The target is a DUF2383 domain-containing protein from Latilactobacillus sakei.

Target sequence: MLSQTETLSSVTYIMRCNQVIEKLLVFDTVFNEYTQTCRNIVLGRCLVNENLHSLKKYFQKNLVNLRHFVELIESINPPSYFTETNQRLKEAFRGYAESVEKMLSIIETENDSLILEKLQEIRQIQKDYCHQINEALADVVKLG

Starting minibinder: MSEEERRIEKEIEAVFEMLSAALDMDEKIDRIIEELSKSGGDNTKKELLYFFQQRRRVREIIYALAEALRELRERLARR

A model of the two together, with the target as the first chain:
């Protein structure tokens, strides 16, 4: 299987980075809502047939899309000037995806249960990776 | 369970389904844009503009659905 990645011009790379932050916002908006829904279910603030099992399926579906997005980010071949910054971006996105995987793993579908402290801890890790992504992208703009 | 609570419950379920569909649409549009960008022909510029506009609209819908869900849950919690 052959994959060709061409080195991007600085202008093209900066444009791709802007697209990357826009897509991150979509993912983070959705995962934030899912996290709030998990919290509400555990606290008994659901007056509807909500359960962690169906929400876990929602997480799983969006994790597939996130993994694909991470693969696209990892295929970017930056101009040499941005190599270190691009490496930080790739690592932070991979960490973000791993934190979503970890959140999915703490949902106990057999017991329909979730430990709120772990949920909050993992969500904070997700926010930390979002911060690292934003810092890397800000450095791209500064260097550009 | 009150009739209003039952109605809010159905709305929450519908919003979850619509959000999932909007995310699927956003993913499909992103893939189309990526493929058009790789082909790079002059013929694709109008198509790229069209899909950029559709992506913007889909993302506005995603954000609105997330906000609607939050608002519906607050209403349900207040009873």

All structures here are computed, and the effect of each swap is inferred from those models rather than measured.

## Candidate 1: positions 23 and 59

In terms of predicted binding, L23->V/R59->Q is neither a gain nor a loss relative to the starting design. On the binder's first helix, L23 rests against target V30, which the shorter valine only grazes. On the second, glutamine keeps R59's contact with target V26 and removes a positive charge from beside target K23. Lost packing and relieved repulsion may cancel. The starting design remains the incumbent.

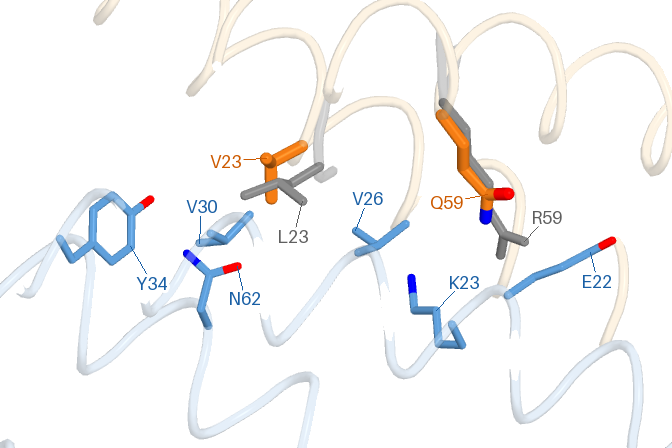
L23->V and R59->Q near target K23, V26 and V30, with old side chains in gray, new ones in orange and target residues in blue. Only one of the repeated predictions is pictured each time, with dashes for its possible hydrogen bonds; the text goes by what most predictions agree on, which may be fewer bonds.

## Candidate 2: positions 9 and 34

With the incumbent as the baseline, E9->V/E34->K keeps predicted affinity level. Binder E9 brushes target L47 and V48, whereas valine settles against C46 in the same loop. Binder E34 has no lasting partner, and lysine only skims target L72. Neither glutamate appears essential, but the swaps are not kept.

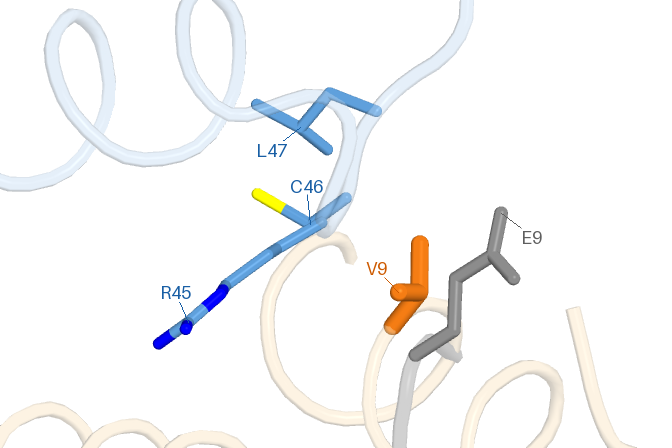
E9->V beside target R45, C46 and L47, with the old binder laid onto the new pose.

## Candidate 3: positions 27 and 30

What happens to predicted binding with E27->A/D30->A is that it drops sharply. In the incumbent, both first-helix acids form salt bridges with target K23, and E27 also lies against target N65. Alanine offers neither charge nor reach, and the candidate cannot be placed reliably on the target. The acids probably anchor the helix as a pair, though their separate shares are unknown. Both stay.

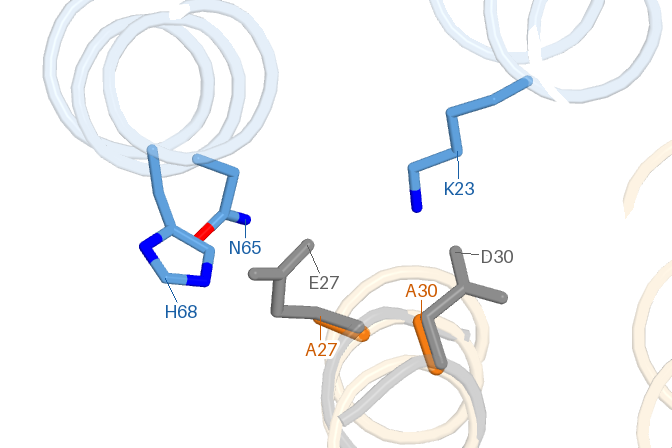
E27->A and D30->A laid onto the earlier design's pose, with target K23, N65 and H68.

## Candidate 4: positions 16 and 49

In terms of predicted binding, F16->M/L49->K is an improvement over the incumbent. Binder F16 sits against target Y34, T37 and Y58; methionine keeps the tyrosines and lets go of T37. Its flexible chain may fit between the rings more easily than a rigid phenyl group. Binder position 49 has no regular target partner before or after, but a contribution from lysine cannot be excluded. Both swaps are carried forward.

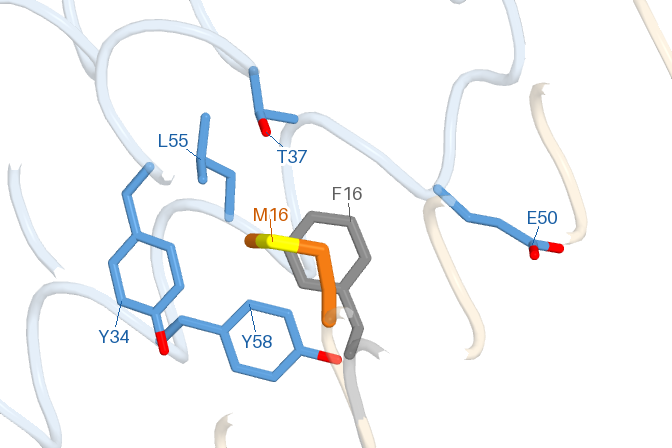
F16->M among target Y34, T37, L55 and Y58.

## Candidate 5: positions 34 and 48

With the incumbent as the baseline, E34->W/L48->M raises predicted affinity. Where binder E34 made no lasting contact, tryptophan lies against target R16, L72 and I76. A broad indole ring suits both aliphatic side chains and the flat face of an arginine, making it the likelier contributor, since binder M48 finds no consistent partner in this model. Elsewhere, binder E13 gains a hydrogen bond to target Y58, and binder M16 reaches target L55. Both swaps join the incumbent.

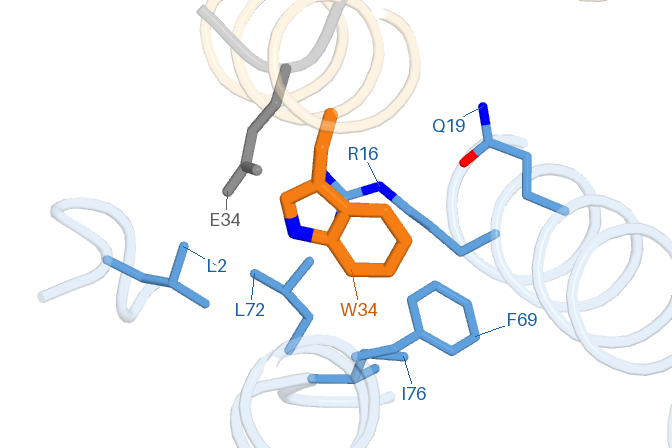
E34->W near target R16, L72 and I76.

## Candidate 6: positions 9, 26 and 31

What happens to predicted binding with E9->A/D26->S/R31->Y is that it falls steeply. Binder A9 meets target L47, and Y31 trades arginine's hydrogen bond to target H68 for contact with target L72. Serine reduces binder D26's salt bridge with target K23 to a hydrogen bond, while binder E13 loses its bonds to target S54 and Y58. The missing charge is a plausible cause, echoing candidate 3, but is not isolated. The incumbent stands.

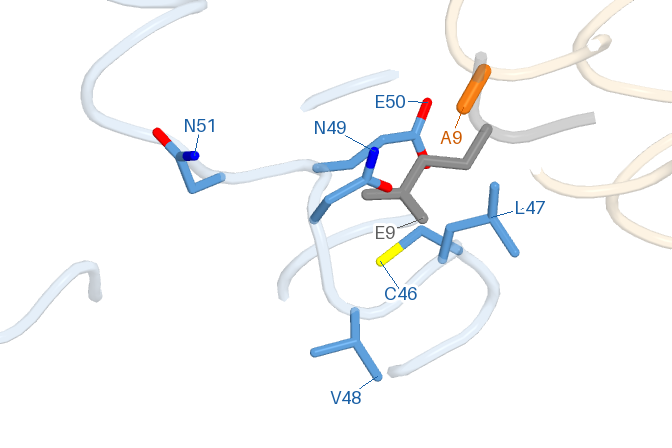
E9->A beside target C46, L47, V48 and N51.

## Candidate 7: positions 23 and 37

In terms of predicted binding, L23->I/S37->E is a large step backward from the incumbent. Isoleucine keeps target V30 and N62 but loses F27. Glutamate turns binder S37's hydrogen bond to target R16 into a salt bridge and reaches target M15 and Q19. Farther along, binder E13 loses its hydrogen bonds and M16 leaves target L55. Either swap may shift the helix, though branching at 23 was tolerated with valine in candidate 1. Neither is kept.

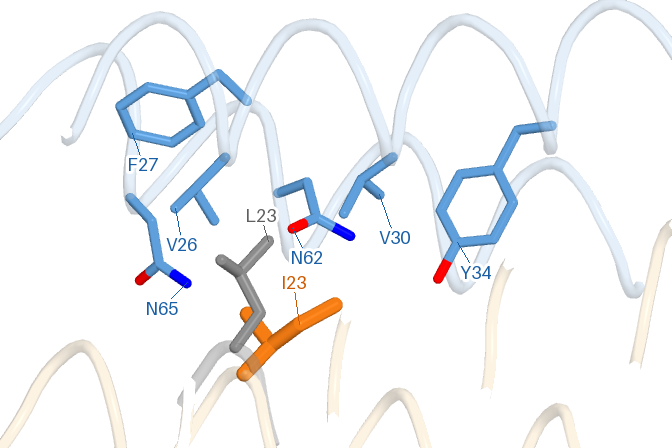
L23->I near target F27, V30 and N62.

## Candidate 8: positions 34 and 63

With the incumbent as the baseline, W34->D/Y63->L greatly lowers predicted affinity. The swaps remove an aromatic ring from each binder helix: W34 covered target R16, L72 and I76, and Y63 lay against target L25 and T29. The candidate has no dependable modelled position, so its new contacts cannot be read, nor the loss divided between the swaps. Both rings stay.

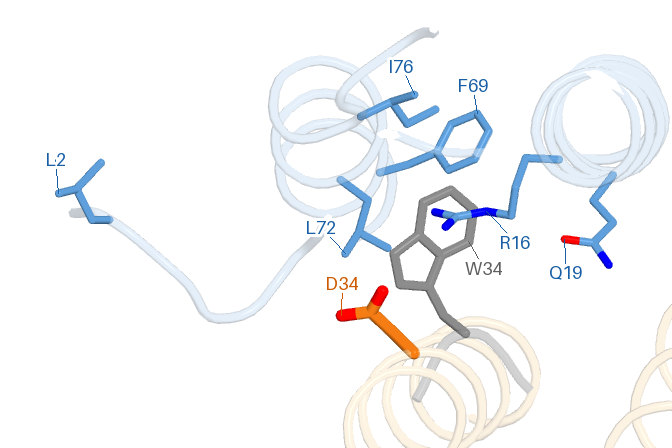
W34->D with target R16, L72 and I76.

## Candidate 9: positions 16, 27 and 77

What happens to predicted binding with M16->N/E27->D/A77->L is that it goes far down. Asparagine at binder 16 keeps target Y58 but loses L55, a polar amide being a poor match for that hydrophobic patch. Aspartate, shorter than binder E27, still touches target N65 but forfeits the hydrogen bonds to N65 and H68. Binder L77 leans more fully on target R45, apparently too little compensation. The incumbent is unchanged.

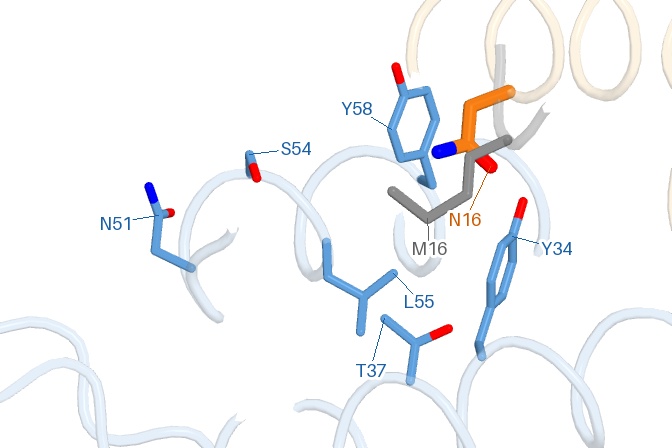
M16->N among target Y34, L55 and Y58.

## Candidate 10: positions 55 and 70

In terms of predicted binding, R55->V/R70->H is neither ahead of nor behind the incumbent. These second-helix swaps give up binder R55's salt bridge with target E22 and R70's faint contact with target E33. Meanwhile binder F52 meets target M15, and binder R73 pairs with target E50, which may compensate. Binder E13 loses its hydrogen bonds here too, so their loss alone need not be costly. The swaps are set aside.

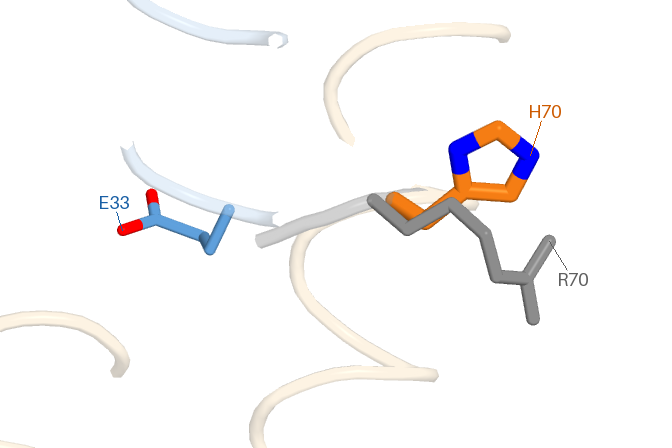
R70->H beside target E33.

## Candidate 11: position 42

With the incumbent as the baseline, D42->E leaves predicted affinity where it is. Neither acid holds a contact with the target from this spot early in the binder's second helix. Lengthening a side chain away from the interface, with its charge preserved, would be expected to matter little. D42 stays.

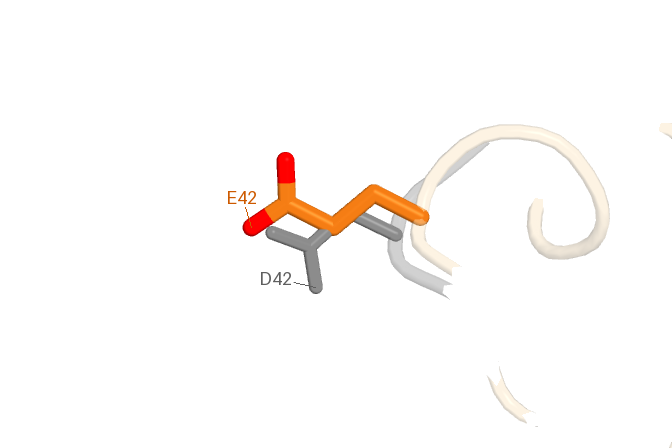
D42->E, with no target residue close enough to be drawn.

## Candidate 12: positions 17 and 20

What happens to predicted binding with E17->L/S20->A is that it drops a long way. Binder E17 and S20, about a helical turn apart, both lie against target Y58, and neither replacement keeps any regular target contact. Binder E13 also loses its hydrogen bonds to target S54 and Y58. The edge of this tyrosine seems to suit polar neighbours, although the two swaps cannot be separated. Neither is adopted.

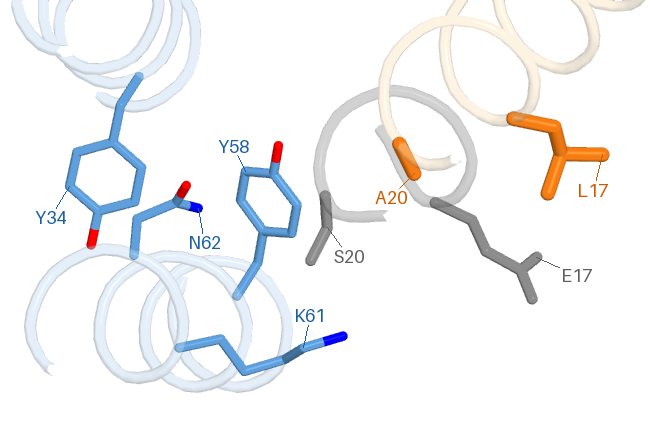
E17->L and S20->A near target Y58, K61 and N62.

## Candidate 13: position 9

In terms of predicted binding, E9->A is an improvement over the incumbent. Glutamate only brushed target C46, L47, V48 and N51; with alanine, a backbone hydrogen bond forms to target N51. Shedding a long, charged side chain may let the helix approach more closely, as valine in candidate 2 perhaps could not. The swap is carried forward, and its effect alone suggests that the loss in candidate 6 came from its companions.

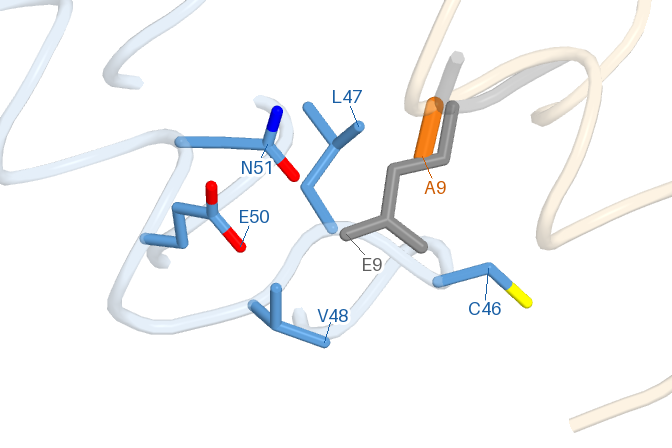
E9->A with target C46, L47, V48 and N51.

## Candidate 14: positions 19, 31 and 59

With the incumbent as the baseline, L19->I/R31->Y/R59->H raises predicted affinity. Binder I19 keeps leucine's contact with target V30. Y31 lies against target L72, which arginine only skimmed. H59 gives up a salt bridge with target E22 but still touches E22 and V26, and, being mostly uncharged, should ease repulsion from target K23. No swap can be credited alone, and all three are kept. With A9 and Y31 now both accepted, D26->S becomes the main suspect in candidate 6.

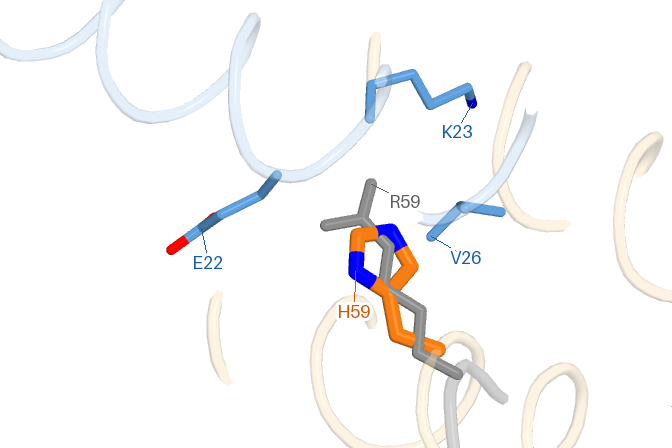
R59->H beside target E22, K23 and V26.

## Candidate 15: positions 11 and 34

What happens to predicted binding with E11->Q/W34->D is that it stays put. Binder position 11 is out of contact either way. Aspartate at 34 loses target I76 but keeps L72 and forms a salt bridge with R16, while binder D30 gains target Q19 and F69. Charge pairing apparently can stand in for the ring in this background, unlike in candidate 8. The incumbent keeps E11 and W34.

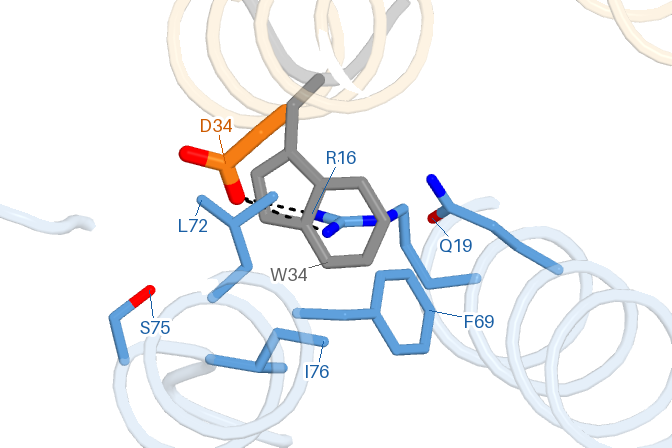
W34->D near target R16, L72 and I76.

## Candidate 16: positions 52 and 55

In terms of predicted binding, F52->L/R55->Q is neither a gain nor a loss relative to the incumbent. Binder F52 covered target M15 and Q19, whereas leucine just reaches Q19. Glutamine loses binder R55's salt bridge with target E22 and its hydrogen bond to the backbone of target Q19. As in candidate 10, this stretch of the second helix seems to bear little load. The swaps are not kept.

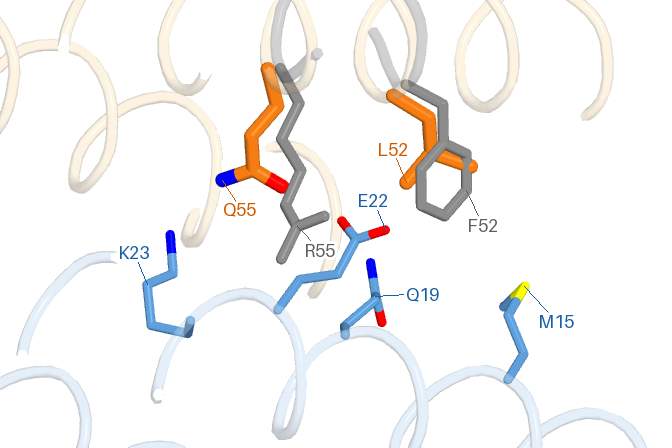
F52->L and R55->Q with target M15, Q19, E22 and K23.

## Candidate 17: positions 34 and 70

With the incumbent as the baseline, W34->D/R70->K holds predicted affinity steady. Binder D34 again pairs with target R16 and touches L72, while lysine loosens binder R70's contact with target E33. This repeat supports aspartate as a workable alternative at 34 and turns suspicion in candidate 8 toward Y63->L, although the background has since changed. The incumbent stands.

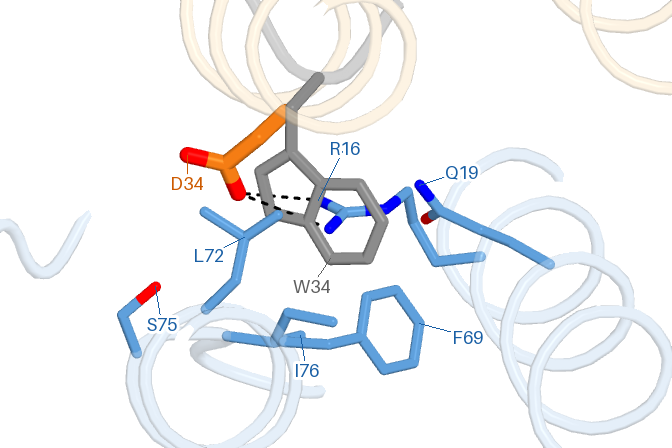
W34->D among target R16, Q19, L72 and I76.

## Candidate 18: positions 45, 47 and 63

What happens to predicted binding with K45->I/E47->L/Y63->L is that it goes down. Binder positions 45 and 47 engage the target neither before nor after. Leucine at 63 keeps target V26 and T29 but no longer reaches L25. The smaller side chain is the likeliest cause, consistent with candidate 8, though replacing two charged residues with hydrophobic ones could also matter. None is adopted.

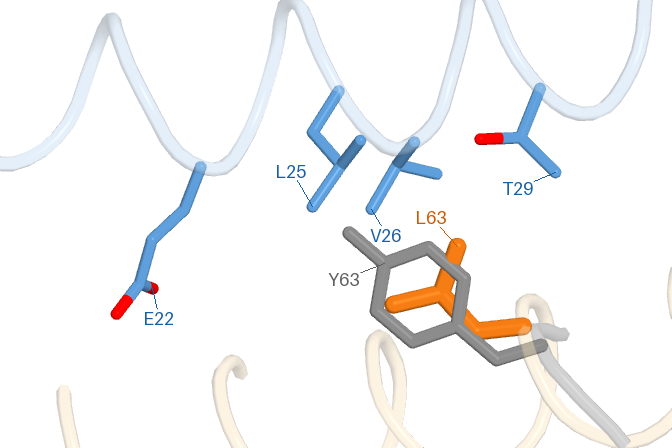
Y63->L near target L25, V26 and T29.

## What the target wants

The best design is candidate 14, which carries E9->A/F16->M/L19->I/R31->Y/E34->W/L48->M/L49->K/R59->H. Its modelled interface is confident, and its predicted binding is far better than that of the starting design.

Final minibinder: MSEEERRIAKEIEAVMEMISAALDMDEKIDYIIWELSKSGGDNTKKEMKYFFQQRRRVHEIIYALAEALRELRERLARR

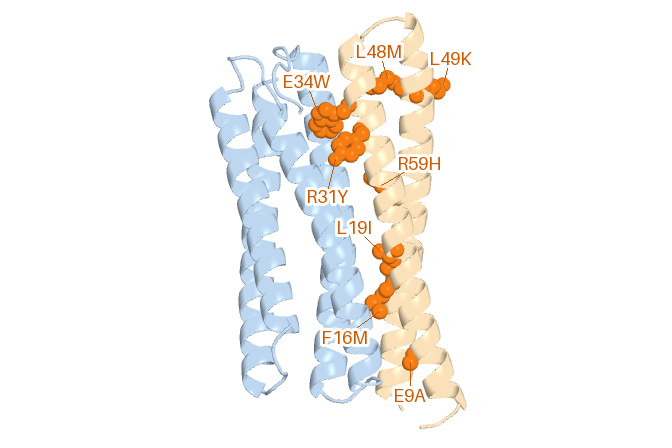
The final complex, with the target in pale blue, the binder in pale orange and side chains that differ from the start as orange spheres.

The predictions favor a first helix with an acidic centre: binder D26 and D30 pair with target K23, and E27 is long enough to hydrogen-bond to target N65 and H68. Toward its start, they favor a small residue at 9, a flexible hydrophobic one at 16 against target Y34, L55 and Y58, polar residues at 17 and 20 beside Y58, and aliphatic ones at 19 and 23 over target V30. Toward its end, tyrosine at 31 suits target L72, and position 34 can engage target R16 with either tryptophan or aspartate.

On the second helix, the models favor tyrosine at 63 across target L25, V26 and T29, and accept a largely neutral residue at 59 near target K23. Binder positions 42, 52, 55 and 70 tolerate the changes tried.

Most of these preferences rest on grouped swaps. With that caution, the predictions argue against removing or shortening the central acids, making 16 polar, stripping polarity from 17 and 20, shrinking Y63, or combining isoleucine at 23 with glutamate at 37, despite the salt bridge that pair brings.